# Designing a minibinder against a carboxymuconolactone decarboxylase family protein

The target is a carboxymuconolactone decarboxylase family protein from Actinomycetes.

Target sequence: MSVLPLITDSEATEEQVEALQVAKETFGAVPNLARVMVHSPALLRGYAGLAGALDKGVLPRATRERLAITIAQSNGCGYCLSAHTYLGEKGAGLSGEQLAAARKAEADDPRTAALLVFARAANEKRGMVDAEEIEAARAAGASDAELAEVLGHVGLNLLTNIVNNTLGTEIDFPVVEP

Starting binder sequence: GLTPQELFNMNLVLNPIQKSLERGEITEEQAQKLVEDFGLEEAKKQFKKWLKEYKKREAAKKQ

A model of the two together, with the target as the first chain:
């Protein structure tokens, strides 16, 4: 049970209903994370807005799910790890081996692996990555747009990891423990 | 009918599949395999209906 109650459709204020609808349009449905965030409609709208914008960026969905898994593992977020493992497999076609590798910031493709390592370093070091870590990603072929979007995903996932870890959001996906 | 959990899972899974196909990130064959592997008959029905409409929109663009 989460520290903040999950706002149901019947309990939601008009402003909360509108924010929940934005989340539904963005994700296809309303996960428990959204029902916790919507205690602040501004927070939910901001989260959905950033997620939706990055959804249209240069990184493929499979890479975005791998990034989320890497960051969730690094931050010990069981909710986020469970959600992105499920969606990575069912929505993006990642195999069990690919999902397990993402938890270690690994991938068979060197470019993808470098992006995951870069994301983990940025997350763990709060952005204080060294030049070698940045250059490793560039040498693997990461463009400026990809590097910028990876950092956007680090921020996006740190936000959700903090919310879920702090508030104990009830997991509404098959459970994967960090 | 679907349970609330089945409806939730279906909508969360179909959304990325459909978007990925529209963006050219996966092929129609890959999208169909993901939907079949998901294993819910209602998801197959919904995807088939959506795919028919998607193909109509794509065909209209070539006109």
């Amino acid at each position: 049970m989460s520290v903040l109650p999950l706002i149901t459709d019947s309990e939601a204020t008009e402003e909360q209903v509108e924010a929940l609808q934005v989340a539904k349009e963005t994700f296809g449905a309303v996960p428990n994370l959204a029902r916790v965030m919507v205690h602040s409609p501004a927070l939910l709208r901001g989260y959905a807005g950033l997620a939706g914008a990055l959804d249209k960026g240069v990184l493929p969905r499979a890479t975005r799910e791998r990034l989320a898994i890497t960051i969730a593992q690094s931050n010990g977020c069981g909710y986020c790890l469970s959600a992105h493992t499920y969606l990575g497999e069912k929505g993006a076609g990642l195999s069990g081996e690919q999902l397990a590798a993402a938890r270690k910031a690994e991938a068979d493709d060197p470019r993808t692996a470098a992006l995951l390592v870069f994301a983990r370093a940025a997350n763990e070091k709060r952005g204080m990555v060294d030049a070698e870590e940045i250059e490793a990603a560039r040498a693997a072929g990461a463009s400026d747009a990809e590097l910028a979007e990876v950092l956007g995903h680090v921020g996006l996932n740190l936000l959700t990891n903090i919310v879920n870890n702090t508030l104990g959001t009830e997991i509404d996906f098959p459970v994967v423990e960090p | 009918g679907l349970t609330p959990q089945e409806l939730f899972n279906m909508n969360l899974v179909l959304n990325p599949i459909q978007k990925s196909l529209e963006r050219g990130e996966i092929t129609e064959e890959q999208a169909q395999k993901l939907v079949e592997d998901f294993g819910l008959e209602e998801a197959k029905k919904q995807f088939k209906k959506w795919l028919k409409e998607y193909k109509k929109r794509e065909a209209a663009k070539k006109q």

Every structure and outcome here is a computer prediction, not a laboratory measurement.

## Design 1: F8→W

Binder F8, in the first helix, nestles against target A29, V30, P31, D172 and F173. If F8→W is introduced, does binding go down?

Result: Yes, predicted binding drops sharply, and the starting design remains the running best. The variant cannot be placed reliably on the target, so its contacts are unknown. Tryptophan's double ring may be too large for a site that accommodates phenylalanine.

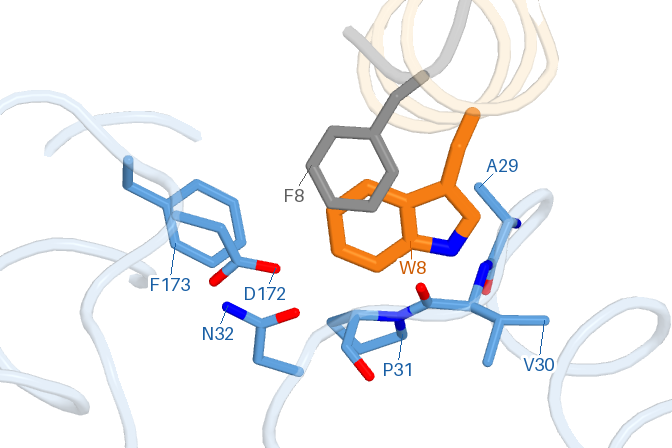
F8→W, laid onto the earlier design's pose near target A29, P31 and F173, with the old side chain gray, the new one orange and target residues blue. Throughout, dashed lines are the polar contacts of just the one model drawn; only those that persist from model to model count as bonds in the text.

## Design 2: L12→F and N15→G

Further along that helix, binder L12 touches target F27, A29 and F173, and binder N15 rests against target F27 and G28. How do L12→F and N15→G change affinity for the target?

Result: They probably lower it greatly, and neither is kept. No dependable bound structure emerges. A rigid ring might crowd position 12, while glycine removes a side chain and tends to loosen helices. Either could be responsible.

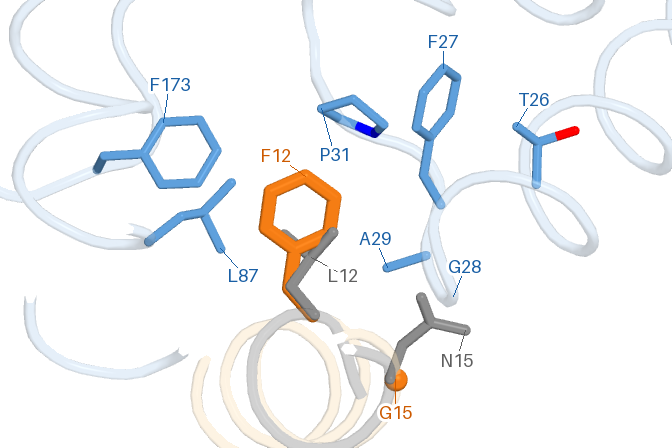
L12→F and N15→G near target F27, G28, A29 and F173.

## Design 3: L12→Q

The target neighbours of binder L12, namely F27, A29 and F173, are all nonpolar. Would L12→Q strengthen the binder's grip?

Result: No, the predicted grip is far weaker, and leucine stays. The binding position is again uncertain. Glutamine is close to leucine in size, so the likelier problem is burying a polar amide among side chains that cannot hydrogen-bond to it.

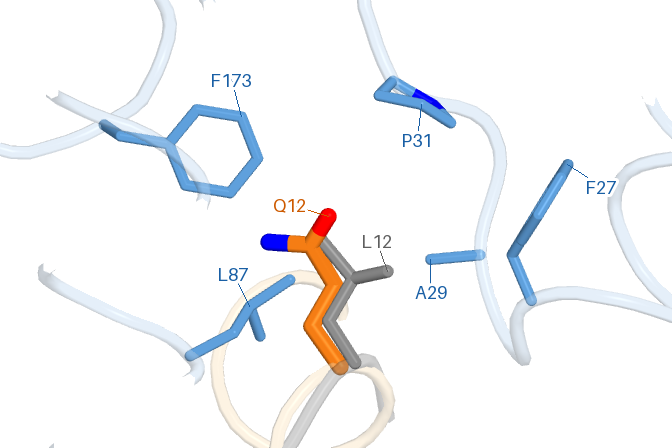
L12→Q beside target F27, A29 and F173.

## Design 4: R23→N

At the end of the first helix, binder R23 hydrogen-bonds to the backbone of target D55 and G57, touches K56 and lies near the positively charged R64. Is binding lost with R23→N?

Result: No, predicted binding improves, and this becomes the running best. N23 retains only the bond to D55, while binder N15 gains hydrogen bonds to the backbone of target T26 and F27. Removing a positive charge near target R64 plausibly relieves repulsion and lets the helix settle.

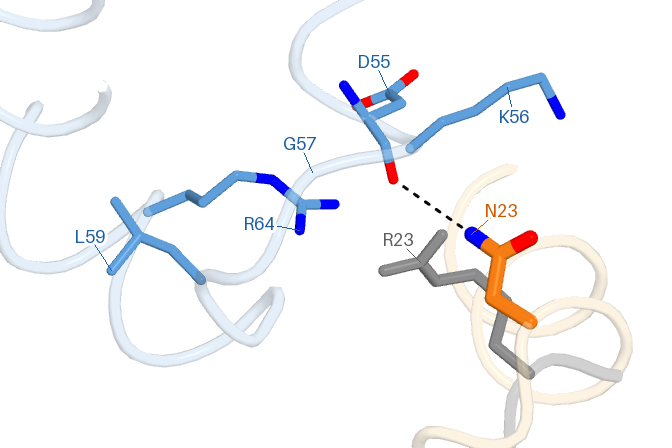
R23→N near target D55, K56, G57 and R64.

## Design 5: V13→Y

Binder V13, midway along the first helix, lies against target Y86 and K90. Does binding go down with V13→Y?

Result: Yes, it is predicted to fall steeply, so valine stays. The variant has no trustworthy placement on the target. A long aromatic side chain probably cannot fit where compact valine meets the target's helix.

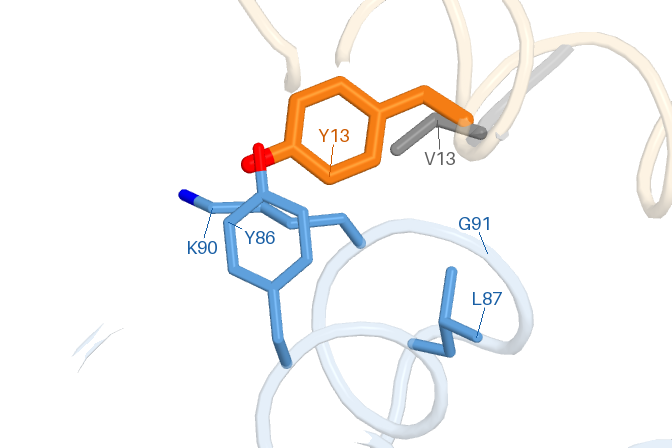
V13→Y, laid onto the earlier design's pose, beside target Y86 and K90.

## Design 6: L12→M

The running best still has leucine at position 12, facing target F27, A29 and F173. How does L12→M change affinity?

Result: It probably raises it, and M12 joins N23 in the running best. Methionine holds all three contacts and also reaches target L87. Its flexible, unbranched chain seems to fill this nonpolar hollow more fully, without the polarity that glutamine brings.

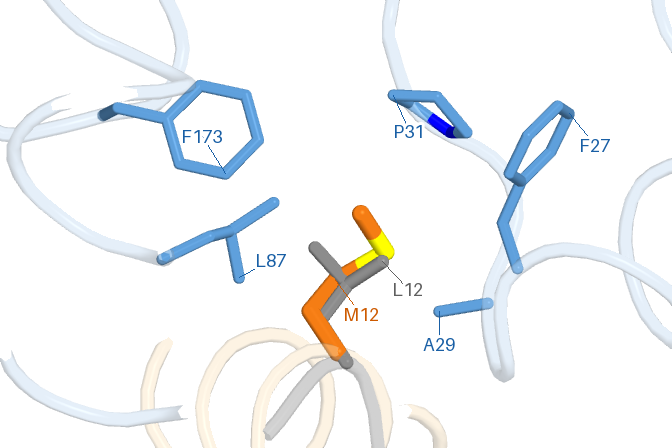
L12→M among target F27, A29, L87 and F173.

## Design 7: N9→L and P16→A

In the first helix, binder N9 touches target Y86, and binder P16 touches target R61. Would N9→L and P16→A strengthen the grip?

Result: Yes, they strengthen predicted binding, and both enter the running best. L9 adds target F173 and P174 to the Y86 contact. A16 touches target R61 and G91, and its backbone hydrogen-bonds to R61.

Elsewhere, binder S20 gains a hydrogen bond to target R61, and binder K19 trades its salt bridge with target D55 for a bond to the backbone of target E25. Binder M12 loses contact with target F27. Leucine likely suits its ring-lined surroundings, and replacing proline may make the helix more regular, but the two contributions cannot be separated.

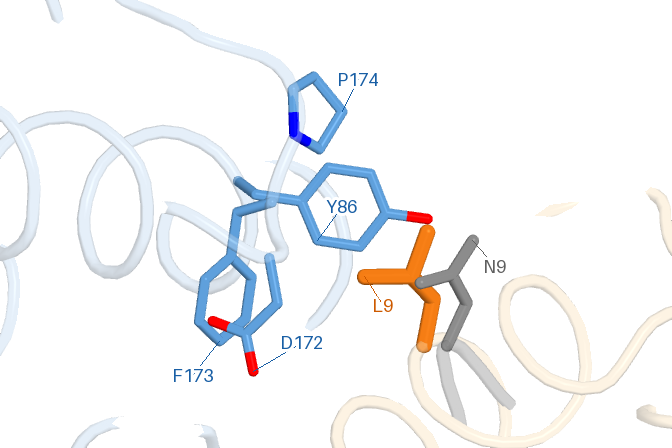
N9→L beside target Y86, F173 and P174.

## Design 8: S20→A and L34→F

Binder S20 hydrogen-bonds to target R61, while binder L34, in the second helix, only grazes target K90 through G93. Is binding lost with S20→A and L34→F?

Result: Yes, predicted binding declines, and the pair is dropped. F34 settles against target A92 and G93, but A20 has no lasting contact, and binder M12 loses target A29. Losing the serine's hydrogen bond could explain the decline, as could a shift caused by the larger ring.

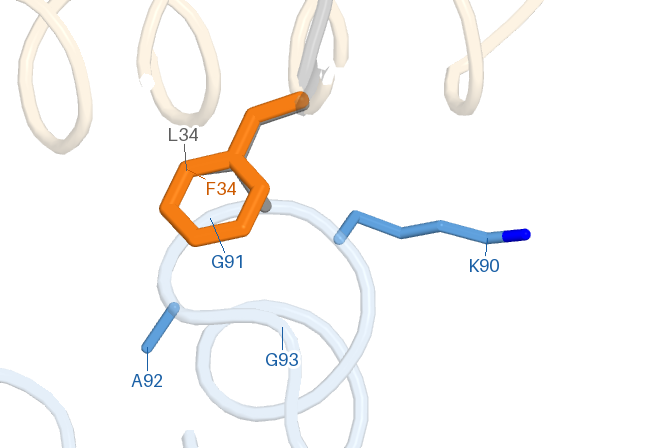
L34→F near target K90, G91, A92 and G93.

## Design 9: L9→F and E25→D

Binder L9 touches target Y86, F173 and P174. Binder E25, in the loop between the helices, touches target P60, hydrogen-bonds to the R61 backbone and forms a salt bridge with R64. If L9→F and E25→D are introduced, does binding go down?

Result: No, predicted binding holds about steady, and the running best is unchanged. Both new residues keep the old partners, probably because each preserves the original chemistry. Binder N23 gains target K56 and G57, and binder L34 gains target A92. Perhaps offsetting this, binder Q5 and F8 lose target D172, and F8 also loses target V30.

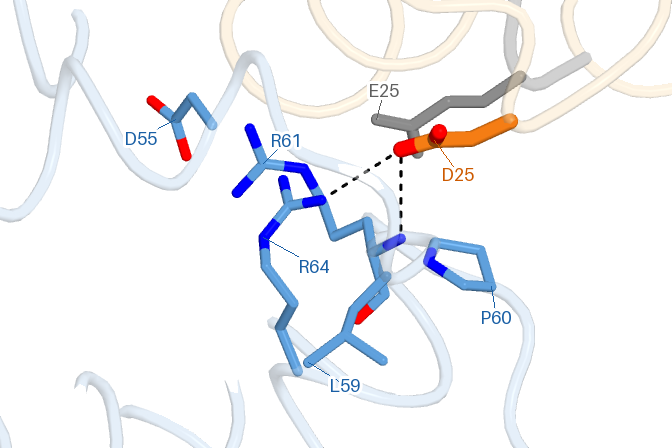
E25→D near target P60, R61 and R64.

## Design 10: F8→W and F38→W

Binder F8 sits among target A29, V30, P31, D172 and F173, and binder F38, in the second helix, leans on target K90. How do F8→W and F38→W change affinity?

Result: They probably lower it a great deal, and both are discarded. W38 still touches target K90, and W8 loses only V30, a small change for so large a fall. Since F8→W alone also fares badly in design 1, it is the main suspect, and the effect of W38 is unclear.

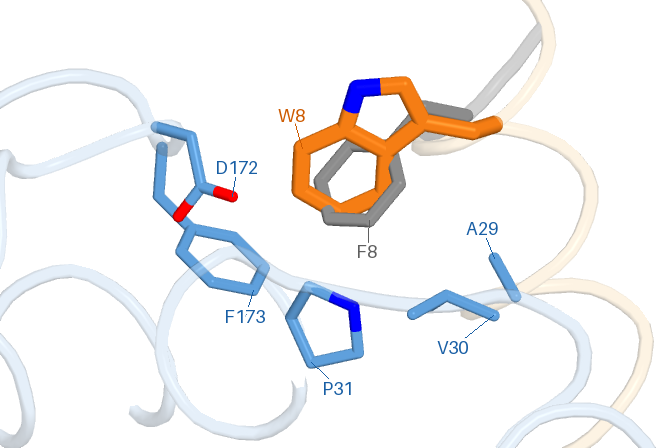
F8→W among target A29, V30, P31, D172 and F173.

## Design 11: Q5→E and E25→Y

Binder Q5, early in the first helix, hydrogen-bonds to the backbone of target D172. Binder E25 engages target P60, R61 and R64. Would Q5→E and E25→Y strengthen the grip?

Result: No, the modelled grip weakens greatly, and neither is kept. E5 has no stable partner. Y25 touches target L59 and P60 and bonds to the G57 backbone, but gives up the R61 bond and R64 salt bridge. Binder F8 also loses target V30, and binder N15 loses both its bonds to the target backbone. Placing an acid near target D172 and removing one beside R64 could each be costly.

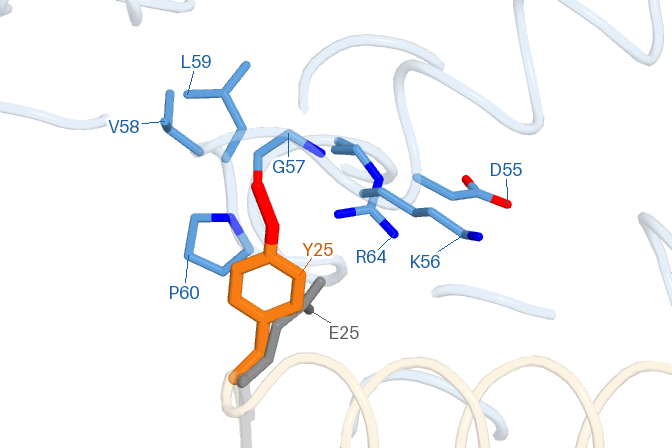
E25→Y near target G57, L59, P60 and R64.

## Design 12: N15→H

Binder N15 hydrogen-bonds to the backbone of target T26 and F27 and rests against F27 and G28. Is binding lost with N15→H?

Result: No, predicted binding is roughly preserved, and the running best keeps asparagine. H15 retains the T26 bond and touches target T26, F27 and G28, while binder K19 loses its bonds to the backbone of target E25 and T26. The ring's broader contact may make up for the missing hydrogen bonds.

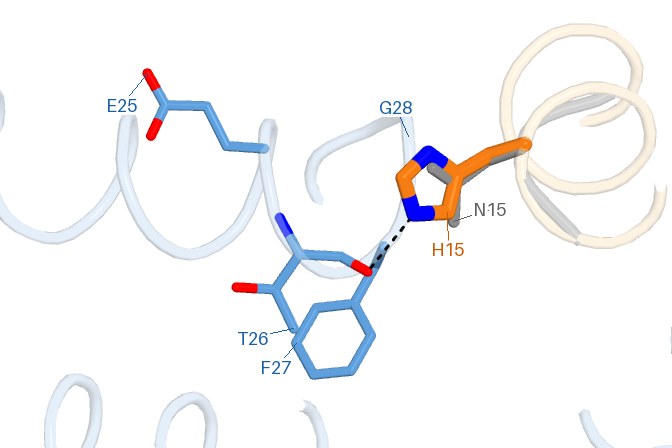
N15→H beside target T26, F27 and G28.

## Design 13: E25→D

Binder E25 lies against target P60, bonds to the R61 backbone and pairs with R64. With E25→D alone, does binding go down?

Result: No, it is expected to hold steady, so the running best stands. D25 keeps all three interactions, and binder N23 gains a contact with target K56. The negative charge appears to matter more than side-chain length, perhaps because the loop can adjust.

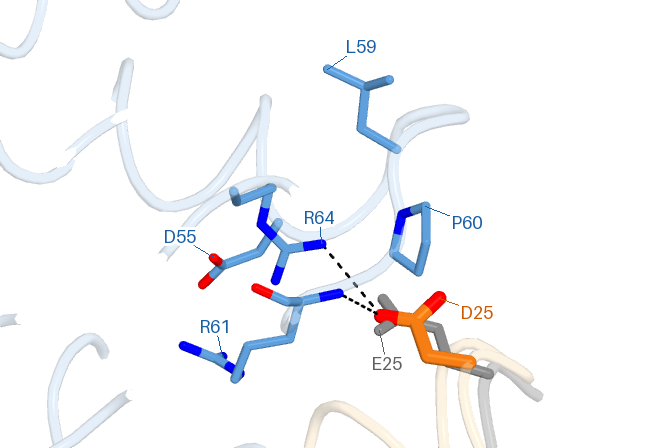
E25→D beside target P60, R61 and R64.

## Design 14: N23→D and F38→Q

Binder N23 hydrogen-bonds to the backbone of target D55, and binder F38 touches target K90. How do N23→D and F38→Q change affinity?

Result: They probably leave it about unchanged, and neither is adopted. D23 swaps the backbone bond for a salt bridge with target K56, while Q38 makes no persistent contact. Either both changes matter little, or a gain at one balances a loss at the other.

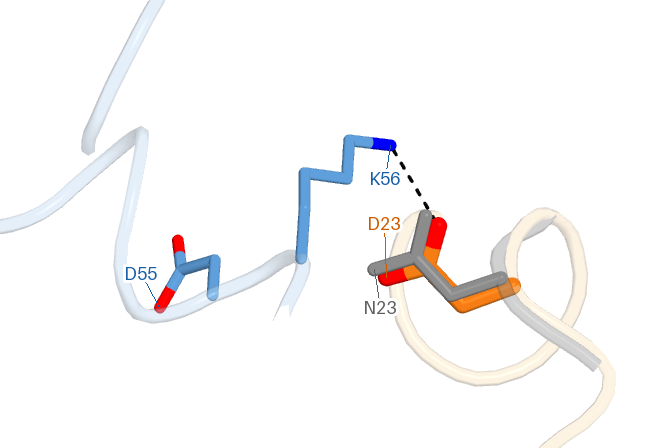
N23→D near target D55 and K56.

## Design 15: F8→Y and I17→L

Binder F8 contacts target A29, V30, P31, D172 and F173, and binder I17, on the same helix, touches target G91. Would F8→Y and I17→L strengthen the grip?

Result: No, the predicted grip is much weaker, and the pair is set aside. Y8 gains a hydrogen bond to target D172 but loses V30 and F173. L17 still touches target G91, and binder K19 loses its bond to the backbone of target E25. The added hydroxyl may pull the ring from its nonpolar seat, though I17→L could share the blame.

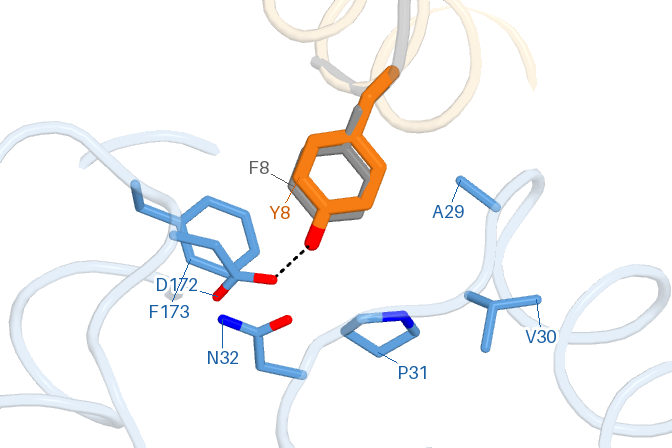
F8→Y near target A29, V30, P31, D172 and F173.

## Design 16: V13→T

Binder V13 meets target Y86 and K90. Is binding lost with V13→T?

Result: No, computed binding stays about level, and the running best retains valine. T13 touches target K90 but no longer Y86, and binder M12 regains target F27. Threonine has nearly valine's shape, so alongside the tyrosine result, this suggests that size matters more here than polarity.

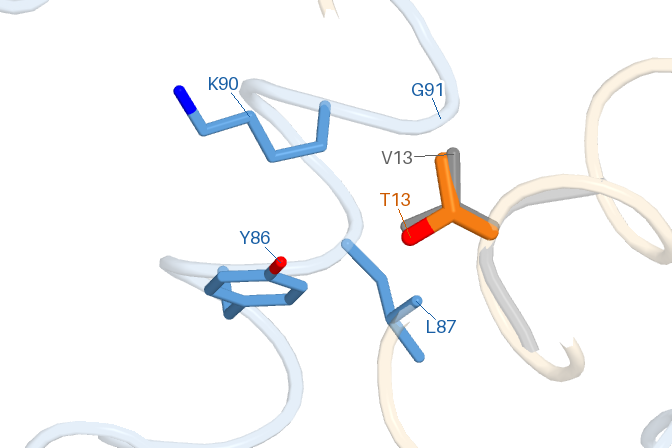
V13→T beside target Y86 and K90.

## Design 17: L9→F

Binder L9 rests on target Y86, F173 and P174. If L9→F is introduced alone, does binding go down?

Result: No, predicted binding barely moves, and leucine stays. F9 keeps the same three partners. As in design 9, binder Q5 loses its bond to target D172, and binder F8 loses target V30 and D172. The site seems to accept a ring by displacing neighbouring contacts, for no net benefit.

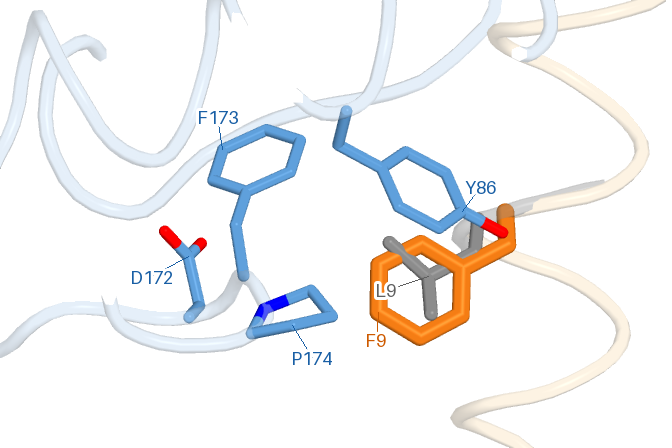
L9→F beside target Y86, F173 and P174.

## What does this target want from a binder?

The overall best is design 7, which carries N9→L, L12→M, P16→A and R23→N and is predicted to bind far better than the starting design.

Final binder sequence: GLTPQELFLMNMVLNAIQKSLENGEITEEQAQKLVEDFGLEEAKKQFKKWLKEYKKREAAKKQ

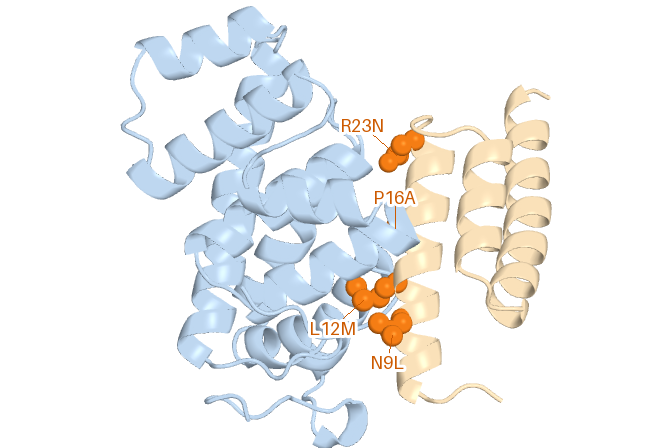
The final complex, with the target pale blue, the binder pale orange and the side chains that differ from the start as orange spheres.

The predictions favor an interface carried by the binder's first helix, with a nonpolar cluster around target F173. They prefer phenylalanine at binder position 8 and flexible methionine at 12, with leucine or phenylalanine at 9. Position 13, facing target Y86 and K90, suits a compact residue such as valine or threonine.

Further along, they favor polar contacts. Asparagine or histidine at binder position 15 bonds to the target backbone at T26. Alanine at 16 and serine at 20 engage target R61, though neither is tested alone. Position 23 does better with asparagine than arginine, and aspartate appears acceptable. In the loop, either acid at binder position 25 pairs with target R64.

The predictions argue against tryptophan at binder position 8, glutamine at 12, tyrosine at 13 and a positive charge at 23. Tyrosine at 8, phenylalanine at 12 and loss of the acid at 25 also look risky, although each is seen only alongside another replacement.